Designing a nanobody against a NIPSNAP family protein

The surface this nanobody covers runs from a helical stretch through a loop to a strand, mixing acidic and basic side chains with nonpolar patches. It belongs to a NIPSNAP family containing protein from Actinomycetota, and the sequence shown may be one domain of it.

Target: MIWQLRTYTIKPGEMDGFLDLWRNWVVPARERLGFEIRGGWFDEQDGTFIWLVGHAAPDGWEAIERHYYEEGGRENFPRDPKDFLAQIETRLLSEA

Starting nanobody: QVQLQESGGGLVQPGGSLRLSCAASGRISGIYDASWFRQAPGKEREFVATAKFIKNKTFYADSVQGRFTVSRDNAKNTVYLQMNSLKPEDTAVYYCAILDYYSPRNEYDYWGQGTQVTVSS

Here is the predicted structure of the unmutated complex.
């Protein structure tokens, strides 16, 4: 099981719209492809959003992540998730 | 971190075809959006073509519409520009630029060094 910690800086005024997109479009699309979501947290004061997404990743993280971007149905989302983000940081993690 | 290498340029006669490639290497997560630009001697760099991730939309400069086709292959981290019916006016150095999966929107993060295309009889 490979996990990716994602830390986003959300653009000012965009947090509520982002949370709606994440809950209703991002999470279901990830889960349909066998990803596991282990929480989502935000801090309104500085616009930070943090979440963990995991997958068995039988061919490695790069392959399953590409599959999500290309086959996960992002073209059908009401807005591009990138439009909410000022900054993105990611870190691949192993479970303890 | 990410390096872009253009290839496939060269000398071709008017009416001929070339296929440019732009291979991304290094710490790339994947190609989200990709564009081609060109610069002729003494001129400013101009937009040629773009491939958007969302809805797989493509856009072209009027001067190349119907003659050029942009595409990408994310399994190879490569962007292509198929150039048909080439004209002397297409002579330029061609540059690719990409937006990575994890890059913020509105800025291309990575640019290639360019490949020369010369259309001459």
């Amino acid at each position: 099981m490979i996990w990716q910690l994602r830390t986003y800086t959300i653009k000012p005024g965009e947090m509520d719209g982002f949370l709606d997109l994440w809950r209703n479009w991002v999470v279901p699309a990830r889960e349909r492809l066998g990803f596991e979501i282990r929480g989502g947290w935000f801090d309104e004061q500085d616009g930070t959003f943090i979440w963990l997404v995991g997958h068995a990743a039988p061919d490695g993280w790069e392959a399953i992540e590409r599959h999500y971007y290309e086959e996960g149905g992002r073209e059908n989302f009401p807005r591009d998730p990138k439009d909410f983000l000022a900054q993105i940081e990611t870190r691949l993690l192993s479970e303890a | 971190q990410v390096q872009l290498q253009e290839s496939g340029g060269g000398l071709v006669q008017p009416g001929g075809s070339l296929r440019l490639s732009c291979a991304a290497s290094g710490r790339i997560s994947g190609i989200y959006d990709a564009s081609w630009f060109r610069q002729a001697p003494g001129k400013e760099r101009e937009f040629v073509a773009t491939a958007k991730f969302i809805k797989n939309k493509t856009f072209y400069a009027d001067s190349v519409q119907g003659r050029f086709t942009v595409s990408r292959d994310n399994a190879k981290n490569t962007v292509y520009l198929q150039m048909n019916s080439l004209k002397p006016e297409d002579t330029a150095v061609y540059y690719c630029a990409i937006l990575d999966y994890y890059s913020p929107r509105n800025e291309y993060d990575y640019w290639g060094q360019g490949t020369q295309v010369t259309v001459s009889s």

All structures and binding effects here come from computed models, not measurements. Residues are numbered sequentially along each chain rather than by an antibody scheme. Every edit is made to the binder, and each variant is compared with the current lead, initially the starting nanobody.

1. Do I54V and D100E together weaken or strengthen the binder's grip? Prediction: They strengthen it, and both are carried forward. In CDR2, I54 rests against target D80, while V54 touches both D80 and F77. In CDR3, D100 has a backbone hydrogen bond to target K82, whereas E100 makes no lasting contact. The binder shifts, gaining a salt bridge from its K52 to target D80, although its D33 now lies near that same negative charge and some hydrogen bonds disappear. The new seating may explain the gain, but neither edit can be credited alone.

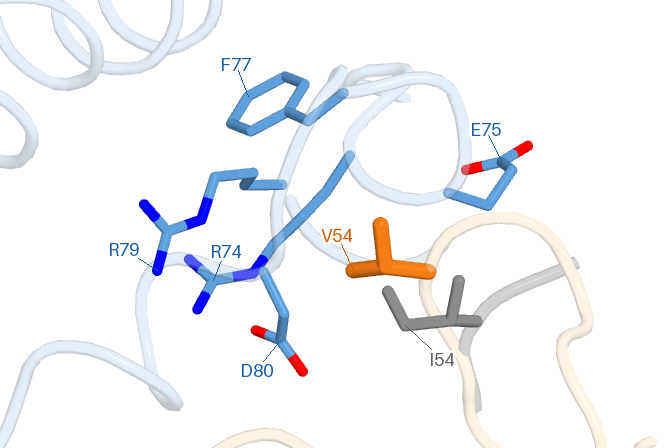
I54V near target R74, E75, F77, R79 and D80, with the old side chain gray, the new one orange and target residues blue. In every panel, a dashed line is a polar contact in that particular model; some don't hold up in repeat predictions, and the text doesn't count them.

2. Do Y101L and Y102F improve complementarity with the target? Prediction: No, binding becomes much worse. In the current lead's CDR3, Y101 lies against target R66 and Y69, while Y102 contacts target E62 and E65 and hydrogen-bonds to E62. The variant has no reliable modelled placement. Losing the ring at 101, the hydroxyl at 102 or both could be responsible.

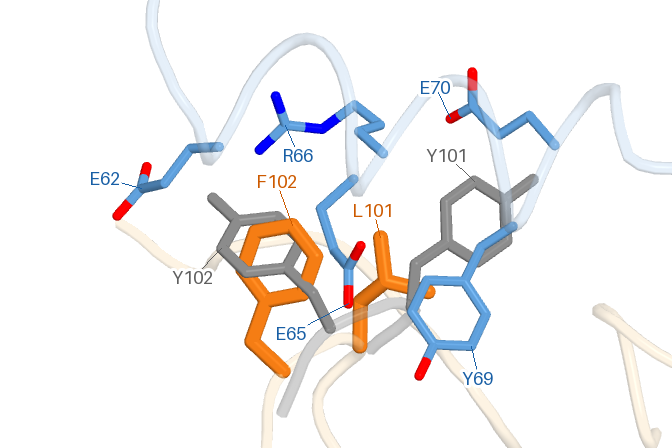
Y101L and Y102F beside target E62, E65, R66, Y69 and E70.

3. Tighter or looser binding after Y32I? Prediction: Far looser. Y32 in CDR1 nestles among target Y69, R74, D80 and K82, hydrogen-bonding to R74 and D80. With isoleucine, no convincing complex emerges. A shorter, branched hydrocarbon offers neither a flat ring nor a hydroxyl, and this partly charged site probably uses both.

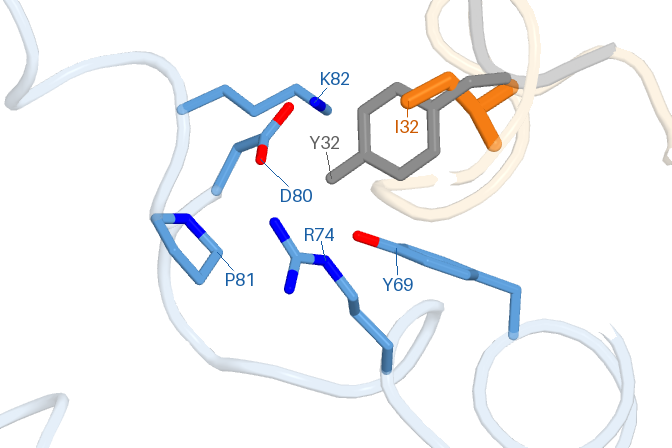
Y32I overlaid on the earlier pose, among target Y69, R74, D80, P81 and K82.

4. True or false: with Y102S, the binder no longer binds as well as the current lead. Prediction: False; it binds better, and the edit is kept. Tyrosine's hydrogen bond and packing with target E62 disappear, and serine only grazes target E65 and Y69. Meanwhile, binder Y101 gains contact with target E70. Removing bulk may let the neighboring ring settle more comfortably against the helix.

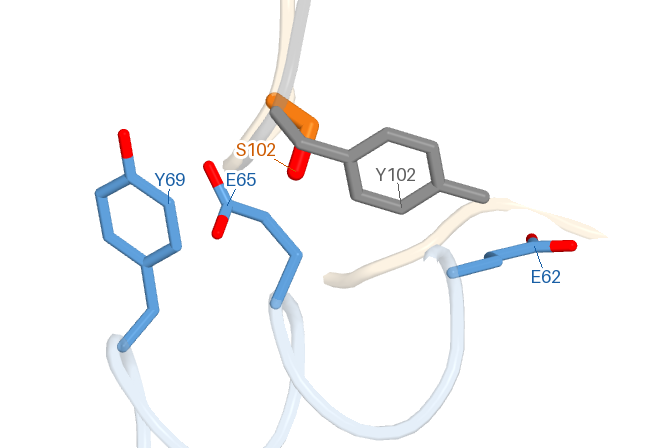
Y102S beside target E62, E65 and Y69.

5. Is the grip weakened or strengthened by F53E with S102F? Prediction: It is greatly weakened. F53 in CDR2 leans on target R74 and E75, and S102 only brushes the helix. The edited binder cannot be placed with confidence. Glutamate may be repelled by target E75, and phenylalanine restores bulk at 102, but their effects cannot be separated.

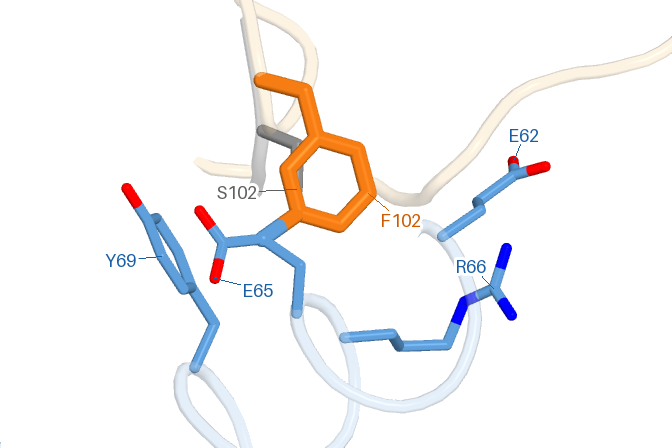
S102F near target E62, E65, R66 and Y69.

6. Does N106F improve the fit at the interface? Prediction: Yes, binding improves, and this variant becomes the current lead. N106 in CDR3 hydrogen-bonds to the backbone of target L85. Phenylalanine instead spreads across target K82, L85, A86, Q87 and I88. Covering this largely nonpolar patch at the strand plausibly outweighs the lost hydrogen bond and losses elsewhere, including a salt bridge from binder K52 to target D83.

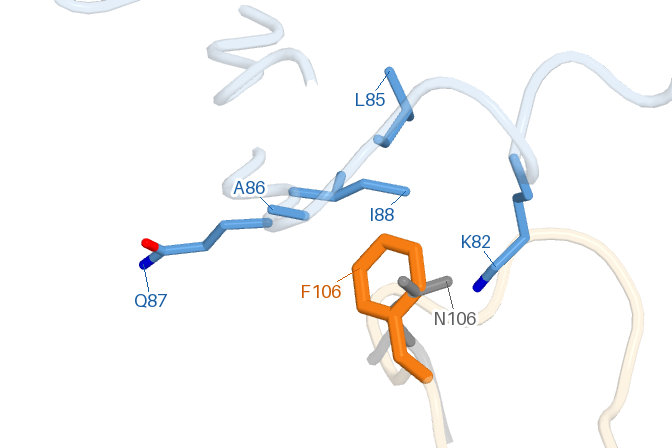
N106F with target K82, L85, A86, Q87 and I88.

7. Tighter or looser binding after F53W and S102M? Prediction: Much looser. In the current lead, F53 contacts target Y69, R74 and E75, while S102 now sits against target E65 and Y69 and hydrogen-bonds to E65. The variant finds no dependable binding position. Both replacements are larger, so crowding is a possible cause, and methionine also lacks serine's hydroxyl.

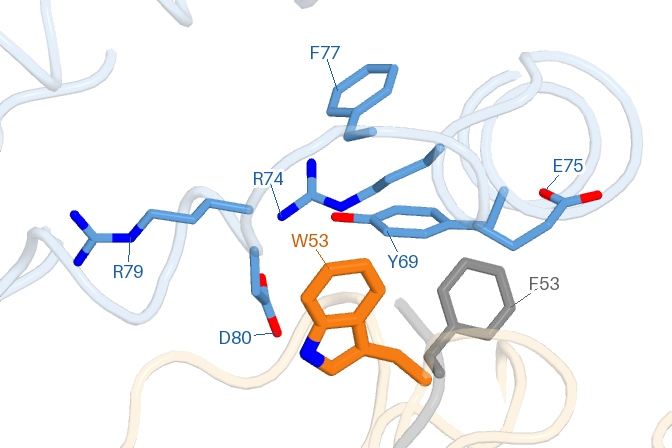
F53W superimposed on the earlier pose, near target Y69, R74, E75, F77, R79 and D80.

8. True or false: F53W with P104V binds less well than the current lead. Prediction: True, by a wide margin. W53 retains phenylalanine's target partners, Y69, R74 and E75. In CDR3, P104 skims target K82 and I88, whereas V104 presses against I88. Elsewhere, binder Y101 loses target R66, and binder R105 and F106 lose contacts with target K82. Either the larger ring or the loss of proline's rigidity might disturb how CDR3 sits.

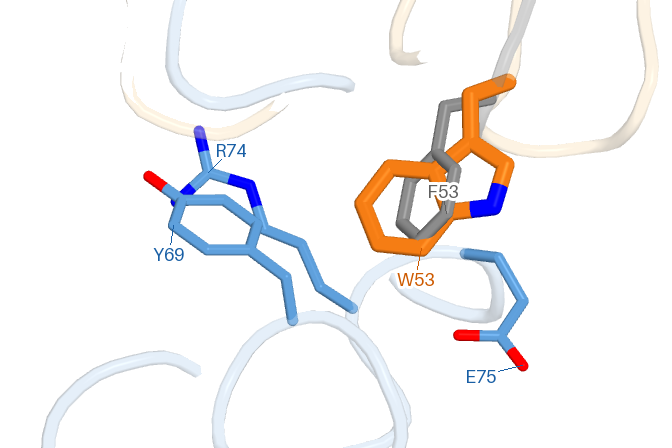
F53W beside target Y69, R74 and E75.

9. Does K55I weaken or strengthen the hold on the target? Prediction: It weakens it sharply. K55 in CDR2 shares a backbone-to-backbone hydrogen bond with target E75; I55 instead touches target D80 as the binder moves. New contacts form, including a salt bridge from binder R27 to target E62, but binder Y32 and F53 lose packing against target R74 and Y69, respectively. Isoleucine branches close to the backbone and may suit the original loop shape poorly.

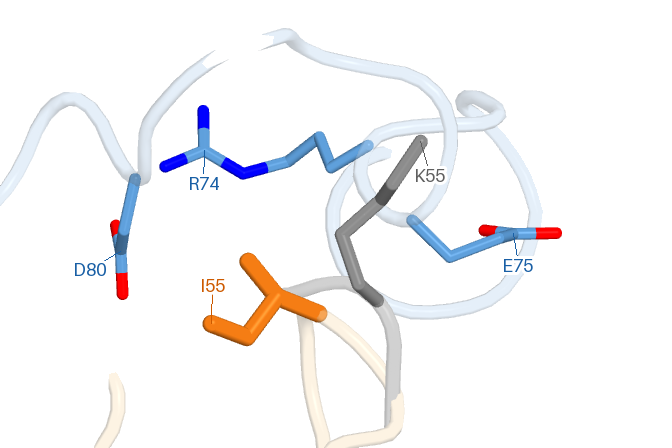
K55I near target R74, E75 and D80, with the old binder overlaid on the new pose.

10. Do K55R and F106V make the surfaces more complementary? Prediction: No, binding worsens greatly. R55 trades the backbone bond with target E75 for hydrogen bonds to the target backbone at R74 and F77, and lies along the adjoining loop. V106 keeps target L85, A86 and I88 but misses K82 and Q87. Binder F53 also loses target Y69 and R74. Reduced aromatic packing may outweigh the new bonds, though neither edit is tested alone.

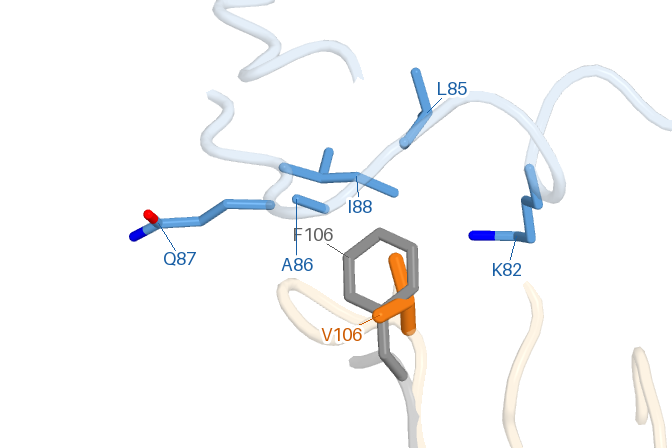
F106V with target K82, L85, A86, Q87 and I88.

11. Tighter or looser binding with S102D and F106S? Prediction: Looser. D102 gains a salt bridge to target R6 and a hydrogen bond to target Y69, but puts a negative charge beside target E65, serine's former bonding partner. S106 has no stable contact where phenylalanine covers the strand. Both charge repulsion and the uncovered patch could contribute.

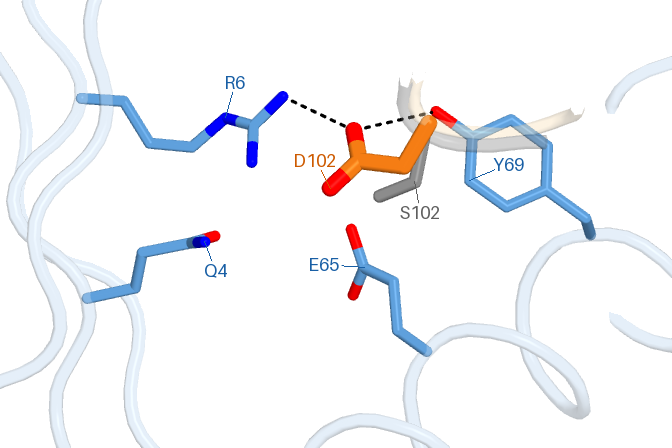
S102D among target Q4, R6, E65 and Y69.

12. True or false: with S29N and V54A, binding falls below that of the current lead. Prediction: True, far below. S29 in CDR1 scarcely reaches target R66, whereas V54 fits against target F77, R79 and D80. No trustworthy arrangement is found for the variant. Alanine may be too small to fill the space beside that loop, although an effect of N29 cannot be excluded.

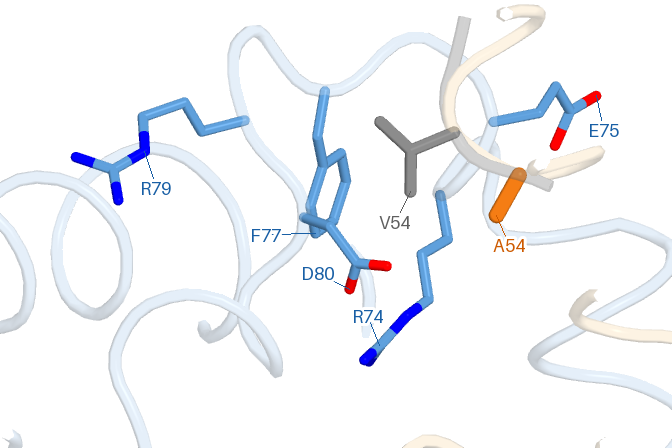
V54A overlaid on the earlier pose, near target R74, E75, F77, R79 and D80.

13. Do F53K and K55M weaken or strengthen the grip? Prediction: They weaken it. Where F53 lies against target Y69, R74 and E75, K53 hydrogen-bonds to the first's backbone, touches the second and forms a salt bridge with the third. M55 preserves the backbone bond to target E75 and adds contact with target P78. These apparently favorable contacts do not explain the decline.

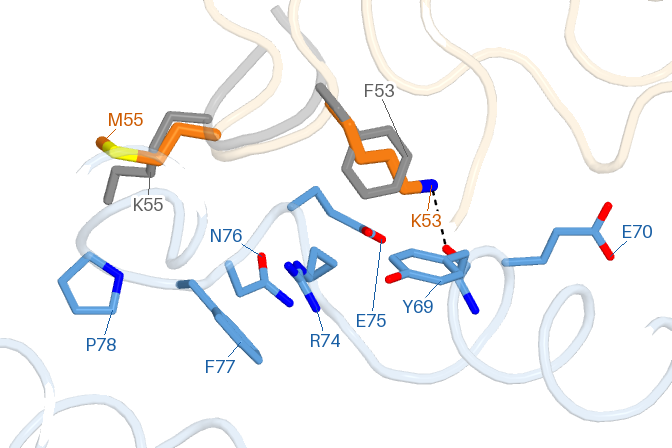
F53K and K55M beside target Y69, E70 and R74 through P78.

14. Do Y32W and P104A improve complementarity? Prediction: No, binding is far worse. Y32 hydrogen-bonds to target R74 and D80, while P104 makes only glancing contact with target K82 and I88. The variant's placement is uncertain. Tryptophan is aromatic but may be too broad to stand in for tyrosine, and it has no hydroxyl; alanine could also make CDR3 more flexible.

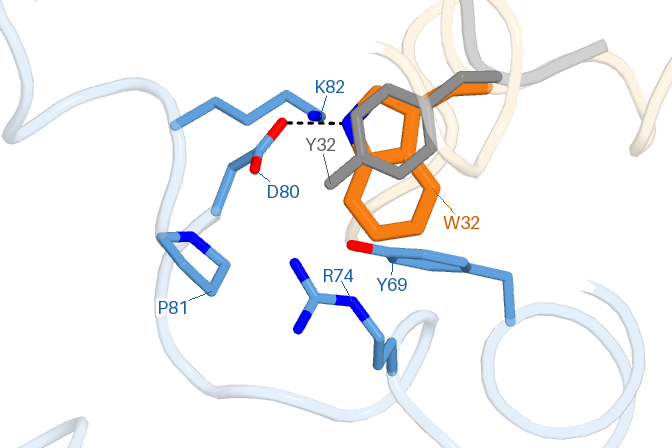
Y32W among target Y69, R74, D80, P81 and K82.

15. Tighter or looser binding after S29Q? Prediction: Neither, really, so the current lead stays. Serine hardly meets target R66, whereas glutamine rests against it and hydrogen-bonds to the backbone of target E62. The added contacts may only repay the cost of immobilizing a longer polar side chain and stripping away its water.

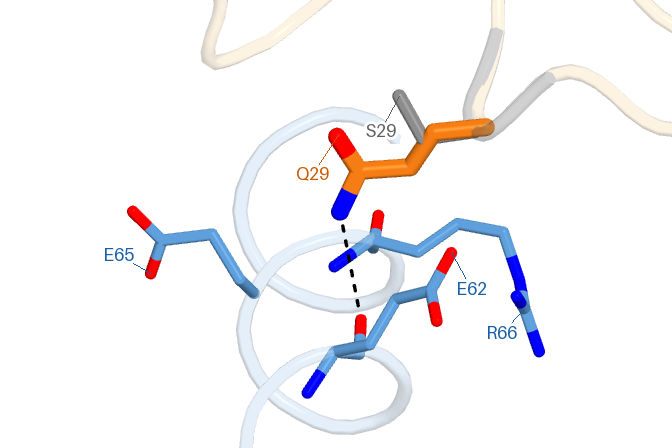
S29Q near target E62, E65 and R66.

16. True or false: with S102L, the binder no longer holds the target as well as the current lead. Prediction: True, it binds less well. Leucine touches target E62, E65 and Y69 but gives up serine's hydrogen bond to E65. Binder Y101 loses target R66, and binder R105 loses its backbone bond to target K82. Together with Y102S, this suggests that bulk at 102 interferes with neighboring CDR3 contacts.

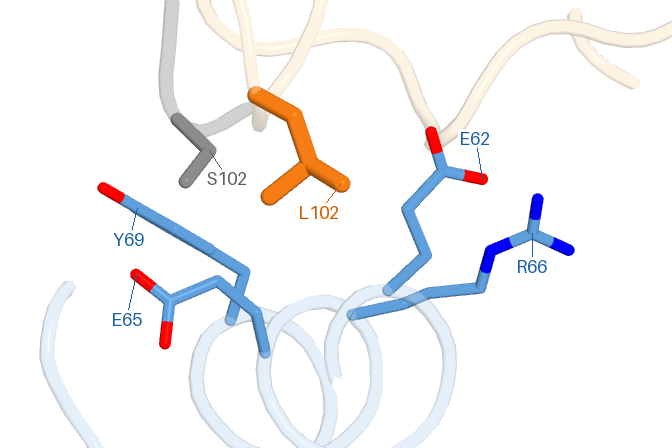
S102L beside target E62, E65, R66 and Y69.

17. Does pairing S29Q with R105P weaken or strengthen the grip? Prediction: It strengthens it, and both edits are kept. Q29 turns serine's faint contact with target R66 into packing and a backbone hydrogen bond. In CDR3, P105 rests against target K82 in place of R105's backbone bond. Binder Y101 regains a backbone bond to target K82, and binder K52 its salt bridge to target D83, though some packing is lost elsewhere. Since S29Q alone changes little, proline probably matters, perhaps by stiffening the loop, but it may depend on Q29.

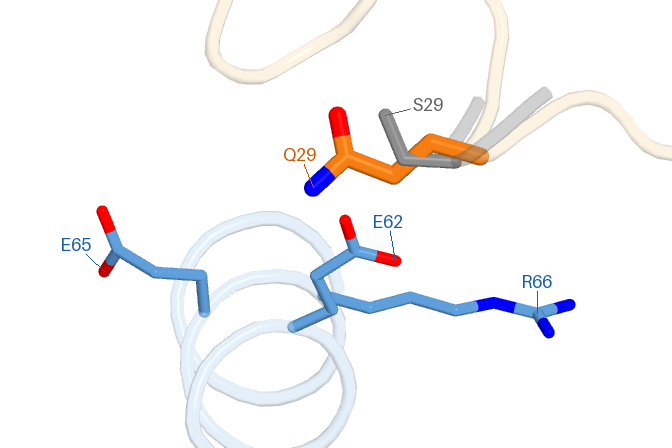
S29Q with target E62, E65 and R66.

18. Does Y32T improve the match to the target surface? Prediction: No, binding deteriorates severely. Y32 contacts target Y69, R74, D80 and K82, and with threonine no reliable complex is modelled. Threonine has a hydroxyl, but it is probably too short to reproduce tyrosine's hydrogen bonds to target R74 and D80, and it cannot replace the ring.

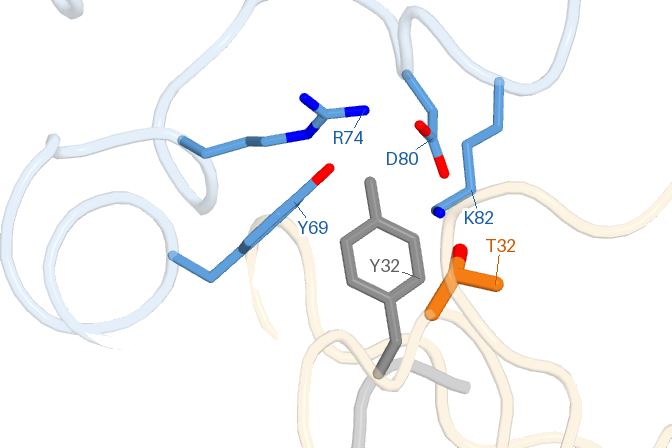
Y32T superimposed on the earlier pose, among target Y69, R74, D80 and K82.

19. Tighter or looser binding after Y101T and F106N? Prediction: Far looser. Y101 lies against target R66, Y69 and E70, with backbone bonds to target Y69 and K82, while F106 covers target L85 through I88. The variant has no well-defined binding position. Removing both rings probably deprives CDR3 of support on helix and strand at once.

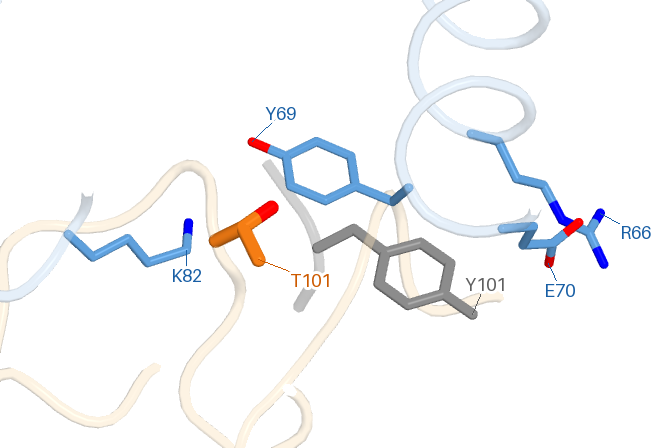
Y101T overlaid on the earlier pose, near target R66, Y69, E70 and K82.

The best design overall is variant 17, which carries S29Q, I54V, D100E, Y102S, R105P and N106F. It has a confidently modelled interface and is predicted to bind far better than the starting nanobody.

Final nanobody: QVQLQESGGGLVQPGGSLRLSCAASGRIQGIYDASWFRQAPGKEREFVATAKFVKNKTFYADSVQGRFTVSRDNAKNTVYLQMNSLKPEDTAVYYCAILEYSSPPFEYDYWGQGTQVTVSS

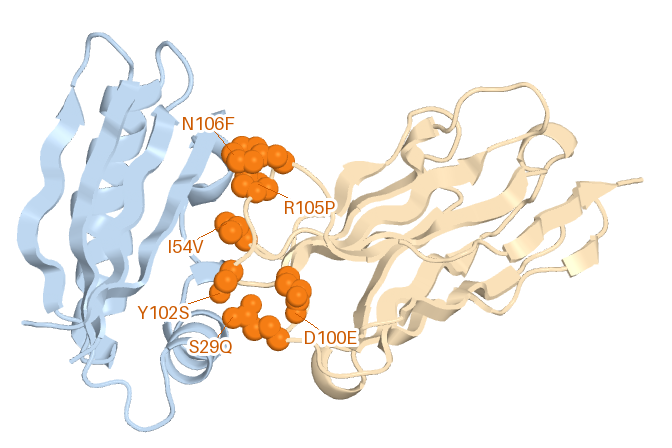
The whole final complex, with the target pale blue, the binder pale orange and side chains that differ from the start as orange spheres.

For this target, the predictions favor an interface carried by aromatic binder side chains. Y32 combines ring packing with hydrogen bonds to target R74 and D80, and F106 covers target L85 through I88; single edits support both. F53 against target R74 and E75, and Y101 against target R66, Y69 and E70, also appear important, though that evidence comes from paired edits.

Around these rings, the models favor a small serine at binder position 102, valine at 54 beside the target loop, and prolines at 104 and 105. They retain binder K52, paired with target D80 and D83, and binder K55, whose backbone bonds to target E75. Binder position 29 accepts serine or glutamine. The predictions argue against replacing Y32 or K55, adding bulk at 102 and, less directly, shrinking 106 or putting a charge or a larger ring at 53. A new contact is not expected to help if it costs the packing of these rings.